Client: The site is a helical surface that mixes tyrosines and aliphatic side chains with glutamates, lysines and asparagines. How can a nanobody cover the greasy parts without stranding the polar ones?

The target is a YlbF family regulator: MNVMELAAELGKMIKADPRIEELNRARAAYEADKELQAAVNEYNAQSEALNQEYRKDTPDQEFLKLIEERIHALYKQISMNVNMVALNAAQDAVNSFMNEVNGEITYQITGERPCTHDCSTCSGCEH

The starting nanobody is: QVQLQESGGGLVQAGGSLRLSCAASGRTSSILLMGWFRQAPGKEREFVATIFPRTGSTYYTDSVKGRFTISRDNAKNTVYLQMNSLKPDDTAVYYCAALGGLSGSTDGGGFQIYWGQGTQVTVSS

Predicted complex (target, then binder):
């Protein structure tokens, strides 16, 4: 089996990992949450309106305040939504998993593992 | 494409003060707002404070009003959280967050918050 064939098998095994399955579920739930999607869509529209007003020579200060208040409310709503929280957690789990995979590959090439967030177990994290 | 670096955490006695810093780098011109969240052991992450860097507008969760002040240094792309009259209940990992002005996407990754790695704040009685 050559290097490219091994890489293909690794990709298939990664695709089947429970963390990837949870990411797929969380992304589907994120996309299906109509209230969340409406909030994200409004956030994007309000962000564009804010940027347009910022670019004016004499921005309307009352309008700026209203848009900023709405963006802040949307930011809180979106950040605390259960499906957004689940998606963020699933992304973090996949990122951590992929870092472990990359760390093993690096170890096999160099004999040294990259640091993780736990510096007490990594030789490269000192200082 | 925004990286956030927190600093300023530590151990402090109740009633004390700490100042957290969050320096942003990368595509910082797209940042609309920055803020702080915190997560205590066994609890969900909660909102603490937000600032709009362009105008200086600030928002706080009720439990920190009058004790915490968020501020900015736009020349350094840095926000600060001045924490006064600290209580043991303020013990948590504090995370810096930034939001850019995202345009137009509703696919599965359309809304994106940039997070720092966190800085520990411990308030002893």
């Amino acid at each position: 089996m050559n290097v490219m064939e091994l890489a293909a098998e690794l990709g298939k095994m990664i695709k089947a990992d429970p963390r990837i399955e949870e990411l797929n579920r969380a992304r589907a739930a994120y996309e299906a949450d109509k209230e969340l999607q409406a909030a994200v869509n409004e956030y994007n529209a309000q962000s564009e309106a804010l940027n347009q007003e910022y670019r004016k020579d004499t921005p309307d200060q009352e309008f700026l305040k209203l848009i900023e208040e709405r963006i802040h409310a949307l930011y809180k709503q979106i950040s605390m939504n259960v499906n957004m929280v689940a998606l963020n957690a699933a992304q973090d789990a996949v990122n951590s998993f992929m870092n472990e995979v990359n760390g093993e590959i690096t170890y096999q090439i160099t004999g040294e593992r990259p640091c993780t967030h736990d510096c007490s177990t990594c030789s490269g994290c000192e200082h | 494409q925004v990286q956030l670096q927190e600093s300023g955490g530590g151990l402090v006695q109740a009633g004390g003060s700490l100042r957290l810093s969050c320096a942003a780098s990368g595509r910082t011109s797209s940042i609309l707002l920055m803020g702080w969240f915190r997560q205590a052991p066994g609890k969900e992450r909660e909102f603490v404070a937000t600032i709009f860097p362009r105008t200086g507008s600030t928002y706080y969760t009720d439990s920190v009003k009058g004790r915490f002040t968020i501020s900015r240094d736009n020349a350094k792309n840095t926000v600060y959280l001045q924490m006064n009259s600290l209580k043991p209940d303020d013990t948590a990992v504090y995370y810096c967050a930034a939001l850019g002005g995202l345009s137009g996407s509703t696919d599965g990754g359309g809304f994106q918050i940039y997070w720092g790695q966190g800085t520990q704040v411990t308030v002893s009685s």

Consultant: We can follow that mutant by mutant, comparing each with the incumbent, the best design so far. Structures and binding effects here are model predictions, and experiments might disagree. Numbering runs sequentially along each chain, without an antibody scheme, and replacements are always in the binder.

Client: Tell me whether the Ser57Trp, Leu102His, Gly108Ala mutant gains or loses affinity.

Consultant: Neither; predicted affinity is about the same. In CDR2, Trp57 trades serine's hydrogen bond to target Glu68 for packing on Glu68, Glu69 and His72. In CDR3, His102 grazes target Asn44 as leucine does, and the Ala108 backbone gains a hydrogen bond to target Tyr30. Gains and losses may cancel.

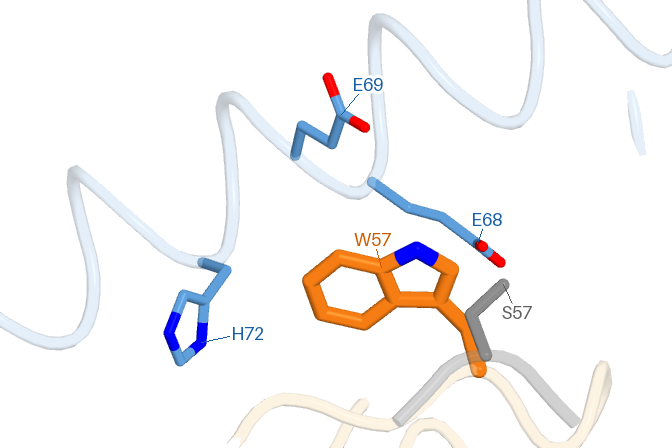
Ser57Trp beside target Glu68, Glu69 and His72, with the old side chain gray, the new one orange and target residues blue. The close-ups each come from a single predicted structure, whose polar contacts are dashed; the text goes by what most predictions agree on, which may be fewer bonds.

Client: Do Phe52Pro, Gly101Asp and Phe111Tyr improve recognition?

Consultant: No, predicted recognition worsens sharply, and no reliable pose emerges. In the incumbent, Phe52 of CDR2 lies on target Leu50, Glu68 and Ile71, while Phe111 of CDR3 covers target Val40, Tyr43, Ile78 and Met84. Gly101 has no lasting contact. Disturbing both hydrophobic patches could be costly, but the blame cannot be divided.

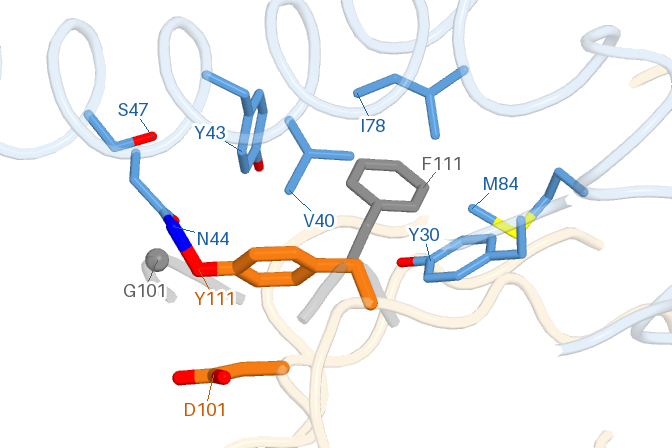
Phe111Tyr and Gly101Asp, with target residues including Val40, Tyr43, Ile78 and Met84.

Client: What is the expected effect of Tyr59Leu, Leu102Ile and Ile113Val?

Consultant: They are expected to diminish binding greatly, leaving no trustworthy pose. Tyr59 of CDR2 normally rests on target Glu69 and His72, Ile113 of CDR3 meets target Ser79, and Leu102 only skims the surface. Shortening two contacting side chains may remove needed packing.

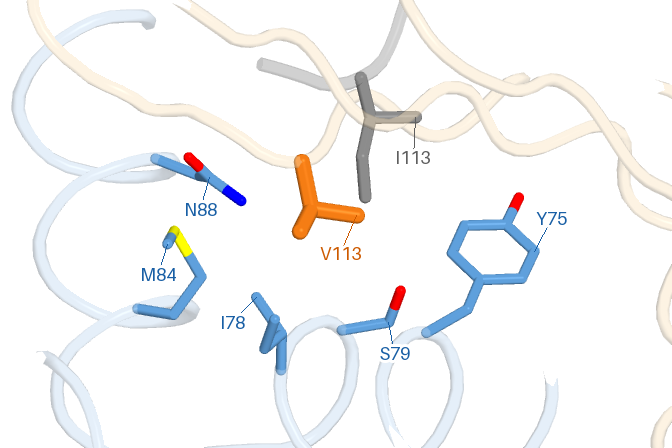
Ile113Val near target Tyr75, Ile78 and Ser79.

Client: Does Phe52Trp alone gain or lose affinity?

Consultant: It loses a great deal of predicted affinity, and its placement becomes uncertain. Tryptophan is still aromatic, so I infer that the space among target Leu50, Glu68 and Ile71 suits the size and shape of a phenyl ring better than an indole.

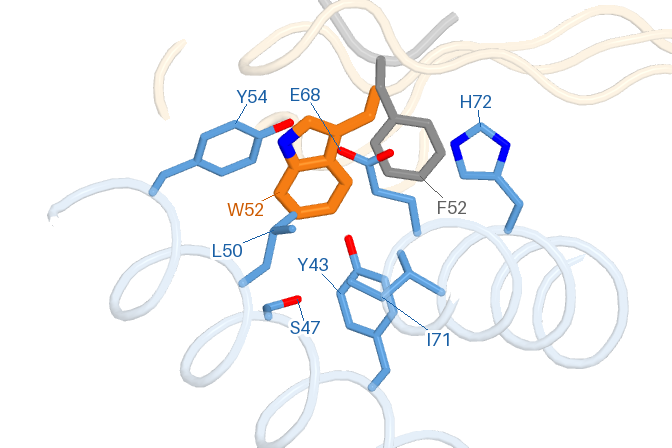
Phe52Trp among target Leu50, Glu68, Ile71 and His72.

Client: Does Gly108Phe improve recognition?

Consultant: No; modelled recognition is essentially unaffected. Where glycine has no steady partner, Phe108 reaches target Leu23 and Val94, and its backbone hydrogen-bonds to target Arg27. Binder Leu33 and Leu99 also gain contacts with target Tyr43. The contacts do not explain why these additions bring no benefit.

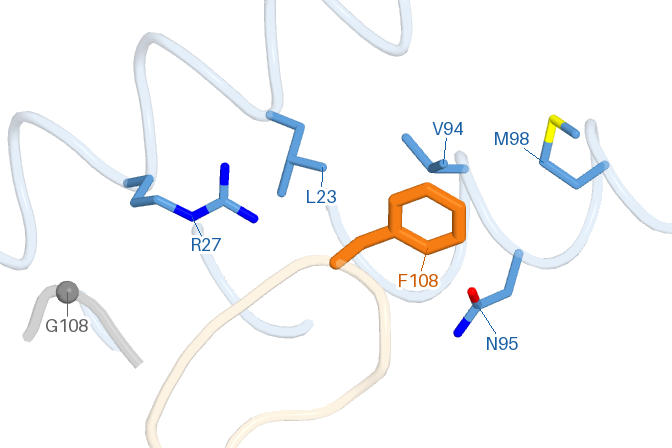
Gly108Phe near target Leu23, Arg27 and Val94, with the old binder laid onto the new pose.

Client: What should I expect from Arg54Trp, Ser105His and Ile113Thr?

Consultant: Expect diminished binding, with no dependable pose. In the incumbent, Arg54 of CDR2 leans on target Tyr54, Ser105 of CDR3 brushes target Asn44, and Ile113 packs against target Ser79. The indole may fit poorly, or threonine may offer too little surface; this mutant cannot tell us which.

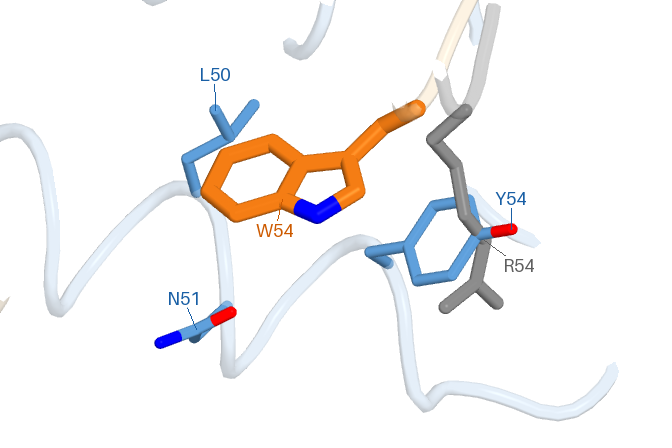
Arg54Trp beside target Leu50, Asn51 and Tyr54.

Client: Tell me whether the Leu102Ala, Ile113Met mutant gains or loses affinity.

Consultant: It gains predicted affinity and becomes the incumbent. Ala102 settles against target Asn44, which leucine only grazes, and its backbone hydrogen-bonds to target Ser47. Met113 keeps target Ser79 and adds Tyr75, while binder Trp115 picks up target Asn88. A closer loop and methionine's flexible reach are both plausible causes.

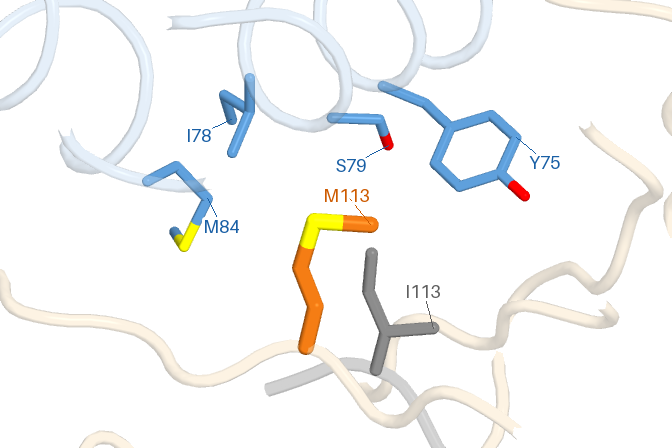
Ile113Met near target Tyr75, Ile78, Ser79 and Met84.

Client: Do Arg54Trp and Ala102Tyr confer better recognition?

Consultant: No, computed recognition worsens. Trp54 keeps the packing on target Tyr54 and adds a backbone hydrogen bond. However, Tyr102 loses alanine's contact with target Asn44 and its bond to Ser47, which it now merely brushes. Binder Phe52 also leaves target Leu50. Either large ring could be responsible.

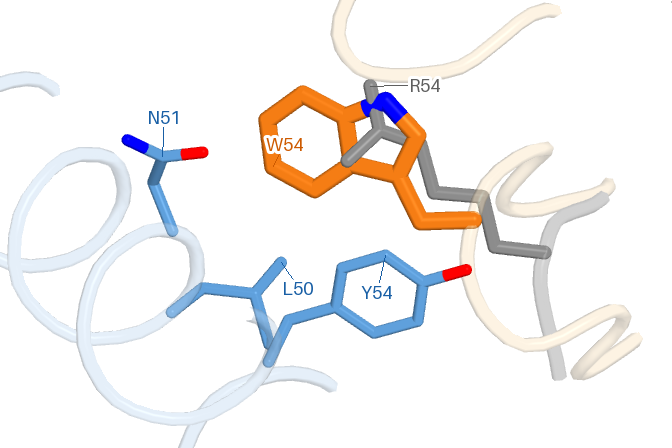
Arg54Trp with target Leu50, Asn51 and Tyr54.

Client: What is the expected effect of Ser57Arg?

Consultant: It is expected to enhance binding, so it joins the incumbent. Serine's hydrogen bond to target Glu68 becomes a salt bridge, and arginine's long chain lies against target Lys65, although binder Met113 loses target Tyr75. The earlier tryptophan supplied bulk without evident benefit, which suggests that the complementary charge matters.

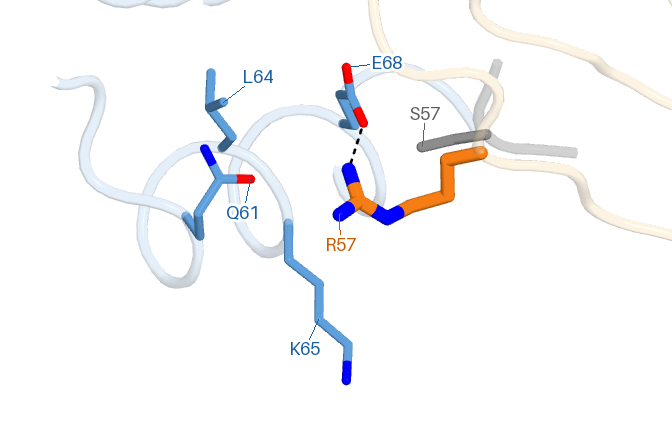
Ser57Arg near target Gln61, Leu64, Lys65 and Glu68.

Client: Does the Leu33Arg, Gly35Pro, Phe111Tyr mutant gain or lose affinity?

Consultant: It loses heavily in the prediction, and the pose shifts. In CDR1, Arg33 keeps leucine's contact with target Tyr75 and adds packing and a backbone hydrogen bond at target Ile71. Pro35 presses on Tyr75, which glycine hardly reaches. Tyr111 abandons target Val40, Tyr43, Ile78 and Met84, touching only Asn44. Its hydroxyl may suit that greasy patch poorly, or the CDR1 replacements may displace the binder.

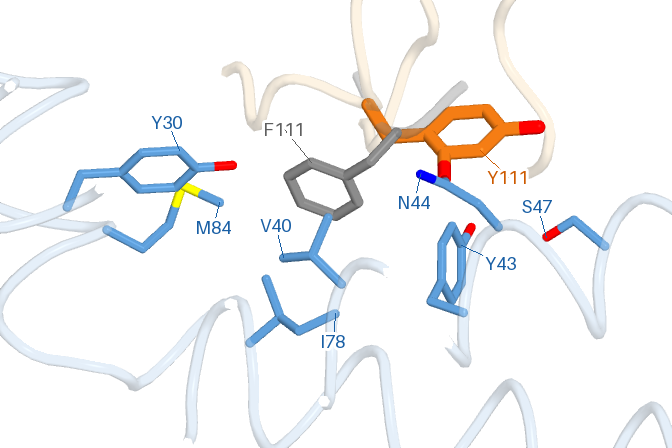
Phe111Tyr with target Val40, Tyr43, Asn44, Ile78 and Met84.

Client: Do Leu32Met and Ser103Asp improve recognition?

Consultant: No; predicted recognition hardly moves. Met32 in CDR1 retains leucine's contacts with target Ser47 and Leu50 but drops Tyr43 and Ile71, and binder Phe52 loses target Leu50. Asp103 in CDR3 just brushes target Asn51, where serine has no stable contact. Position 32 seems to tolerate another aliphatic shape.

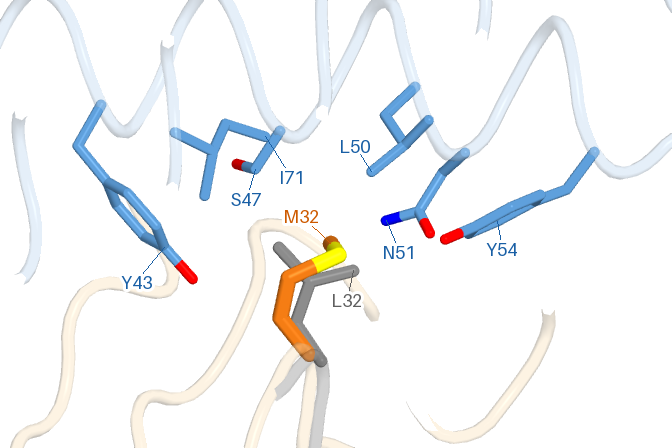
Leu32Met among target Tyr43, Ser47, Leu50 and Ile71.

Client: What do you expect of Pro53Leu, Gly101Arg and Met113Gln?

Consultant: Enhanced binding is expected, and all three enter the incumbent. Gln113 exchanges methionine's packing on target Ile78 and Ser79 for hydrogen bonds to Ser79 and Asn88. Position 53 still has no steady contact, and Arg101, like glycine, only skims the target. Binder Phe111 gains target Tyr75, Leu32 trades target Tyr43 and Ser47 for Tyr54, and Phe52 loses target Leu50. An amide suits those polar neighbours, but the other replacements could help by reshaping the loops.

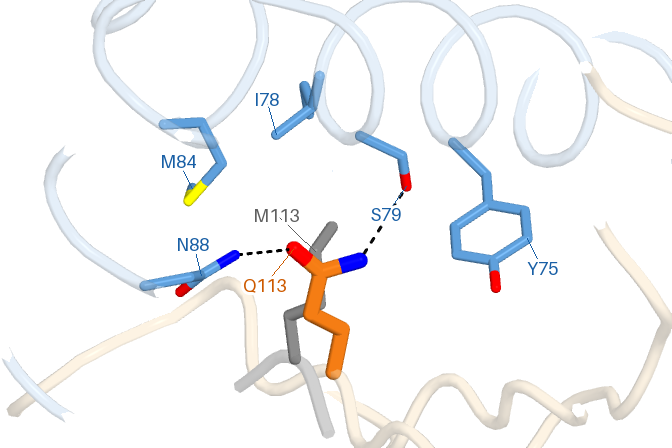
Met113Gln near target Ile78, Ser79 and Asn88.

Client: Tell me whether Thr55Pro with Ala97Phe gains or loses affinity.

Consultant: It loses much of its predicted affinity. Pro55 in CDR2 still touches target Tyr54 and Glu68, but cannot donate threonine's hydrogen bond to Glu68. Phe97 in CDR3 packs against target Tyr75, which alanine barely reaches, while binder Leu33 loses Tyr75 and Leu32 loses target Leu50 and Tyr54. The missing bond, a stiffened loop or crowding could each outweigh the packing gained elsewhere in CDR2.

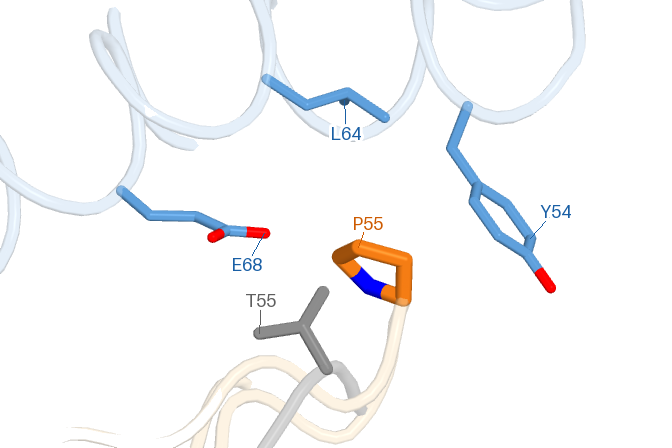
Thr55Pro beside target Tyr54, Leu64 and Glu68.

Client: Do Phe52Asp and Phe111Gln improve recognition?

Consultant: No, modelled recognition falls steeply, and no convincing pose remains. Phe52 covers target Glu68, Ile71 and His72 in the incumbent, and Phe111 covers target Val40, Tyr43, Tyr75, Ile78 and Met84. Polar replacements presumably cannot match that hydrophobic packing, and aspartate may also repel Glu68.

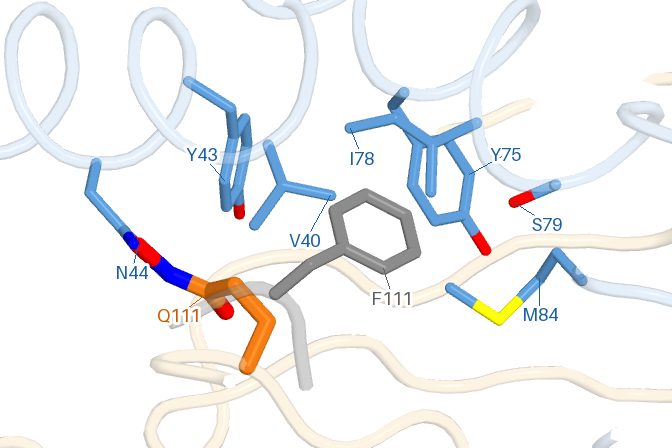
Phe111Gln among target Val40, Tyr43, Tyr75, Ile78 and Met84.

Client: What is the expected effect of Gly110Thr?

Consultant: It is expected to have no real effect. Glycine and threonine both just graze target Tyr43 and Asn44, so this CDR3 position seems to have room for a small side chain but little to offer it.

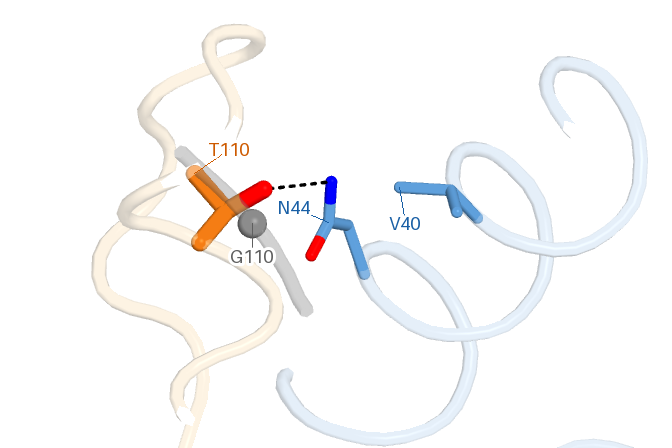
Gly110Thr near target Val40 and Asn44.

Client: Does Thr55Ser with Ala97Gly gain or lose affinity?

Consultant: Neither; computed affinity stays about level. Ser55 gives up threonine's packing on target Tyr54 and Glu68 but preserves the hydrogen bond to Glu68. Gly97, like alanine, scarcely meets target Tyr75. Binder Thr50 and Leu32 shed some packing, and Trp115 gains some. Set beside the proline mutant, this hints that the hydroxyl at 55 matters more than the methyl, though position 97 changes in both.

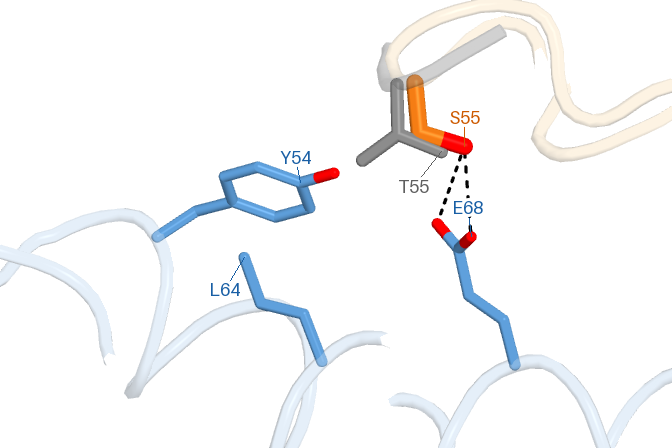
Thr55Ser beside target Tyr54, Leu64 and Glu68.

Client: Do Gly100Met and Ala102Leu improve recognition?

Consultant: No; predicted recognition is much the same. Both CDR3 positions keep their backbone hydrogen bonds, 100 to target Tyr43 and 102 to target Ser47. Leu102 adds packing on target Asn44, Ser47 and Glu48, while binder Gln113 loses its bond to target Asn88 and Thr55 leaves target Tyr54. Evidently the bond to Ser47 does not require alanine in this setting.

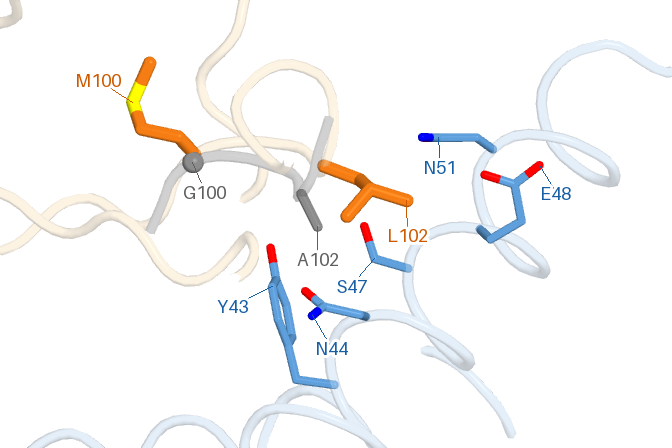
Ala102Leu and Gly100Met near target Tyr43, Asn44, Ser47 and Glu48.

Client: Which design comes out best overall?

Consultant: The incumbent carrying Pro53Leu, Ser57Arg, Gly101Arg, Leu102Ala and Ile113Gln. It is predicted to bind far better than the start, with a confidently modelled interface.

Its sequence is: QVQLQESGGGLVQAGGSLRLSCAASGRTSSILLMGWFRQAPGKEREFVATIFLRTGRTYYTDSVKGRFTISRDNAKNTVYLQMNSLKPDDTAVYYCAALGRASGSTDGGGFQQYWGQGTQVTVSS

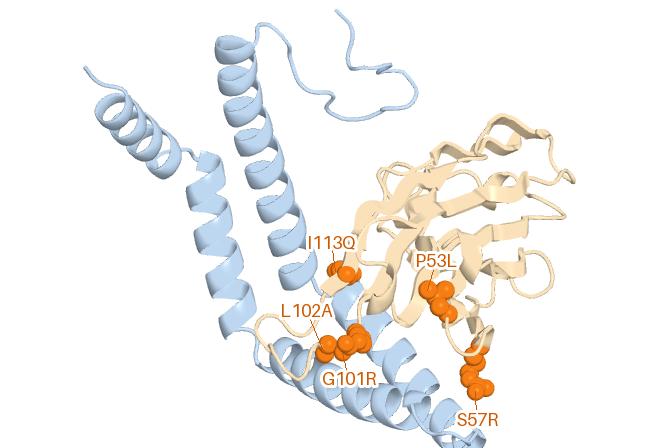
The final complex, with the target pale blue, the binder pale orange and side chains that differ from the start as orange spheres.

Client: So what does this target want from a binder?

Consultant: The predictions favor two phenylalanine anchors: binder Phe52 against target Glu68, Ile71 and His72, and Phe111 on the patch around target Tyr43, Ile78 and Met84. Only position 52 is tested alone, but every mutant altering either fares far worse. Binder Leu32, Leu33, Leu99, Tyr59 and framework Phe37 and Phe47 supply the surrounding packing.

Around those anchors, they favor matched polar partners: arginine at 57 and a small hydroxyl side chain at 55 for target Glu68, and probably glutamine at 113 for target Ser79 and Asn88. Binder positions 100 and 102 contribute backbone bonds to target Tyr43 and Ser47.

They disfavor tryptophan at 52 and, less certainly because other replacements accompany them, polar anchors, proline at 55, short branched residues at 113 and large rings at 54, 97 or 102. Extra bulk at 108 or 110 brings no predicted gain.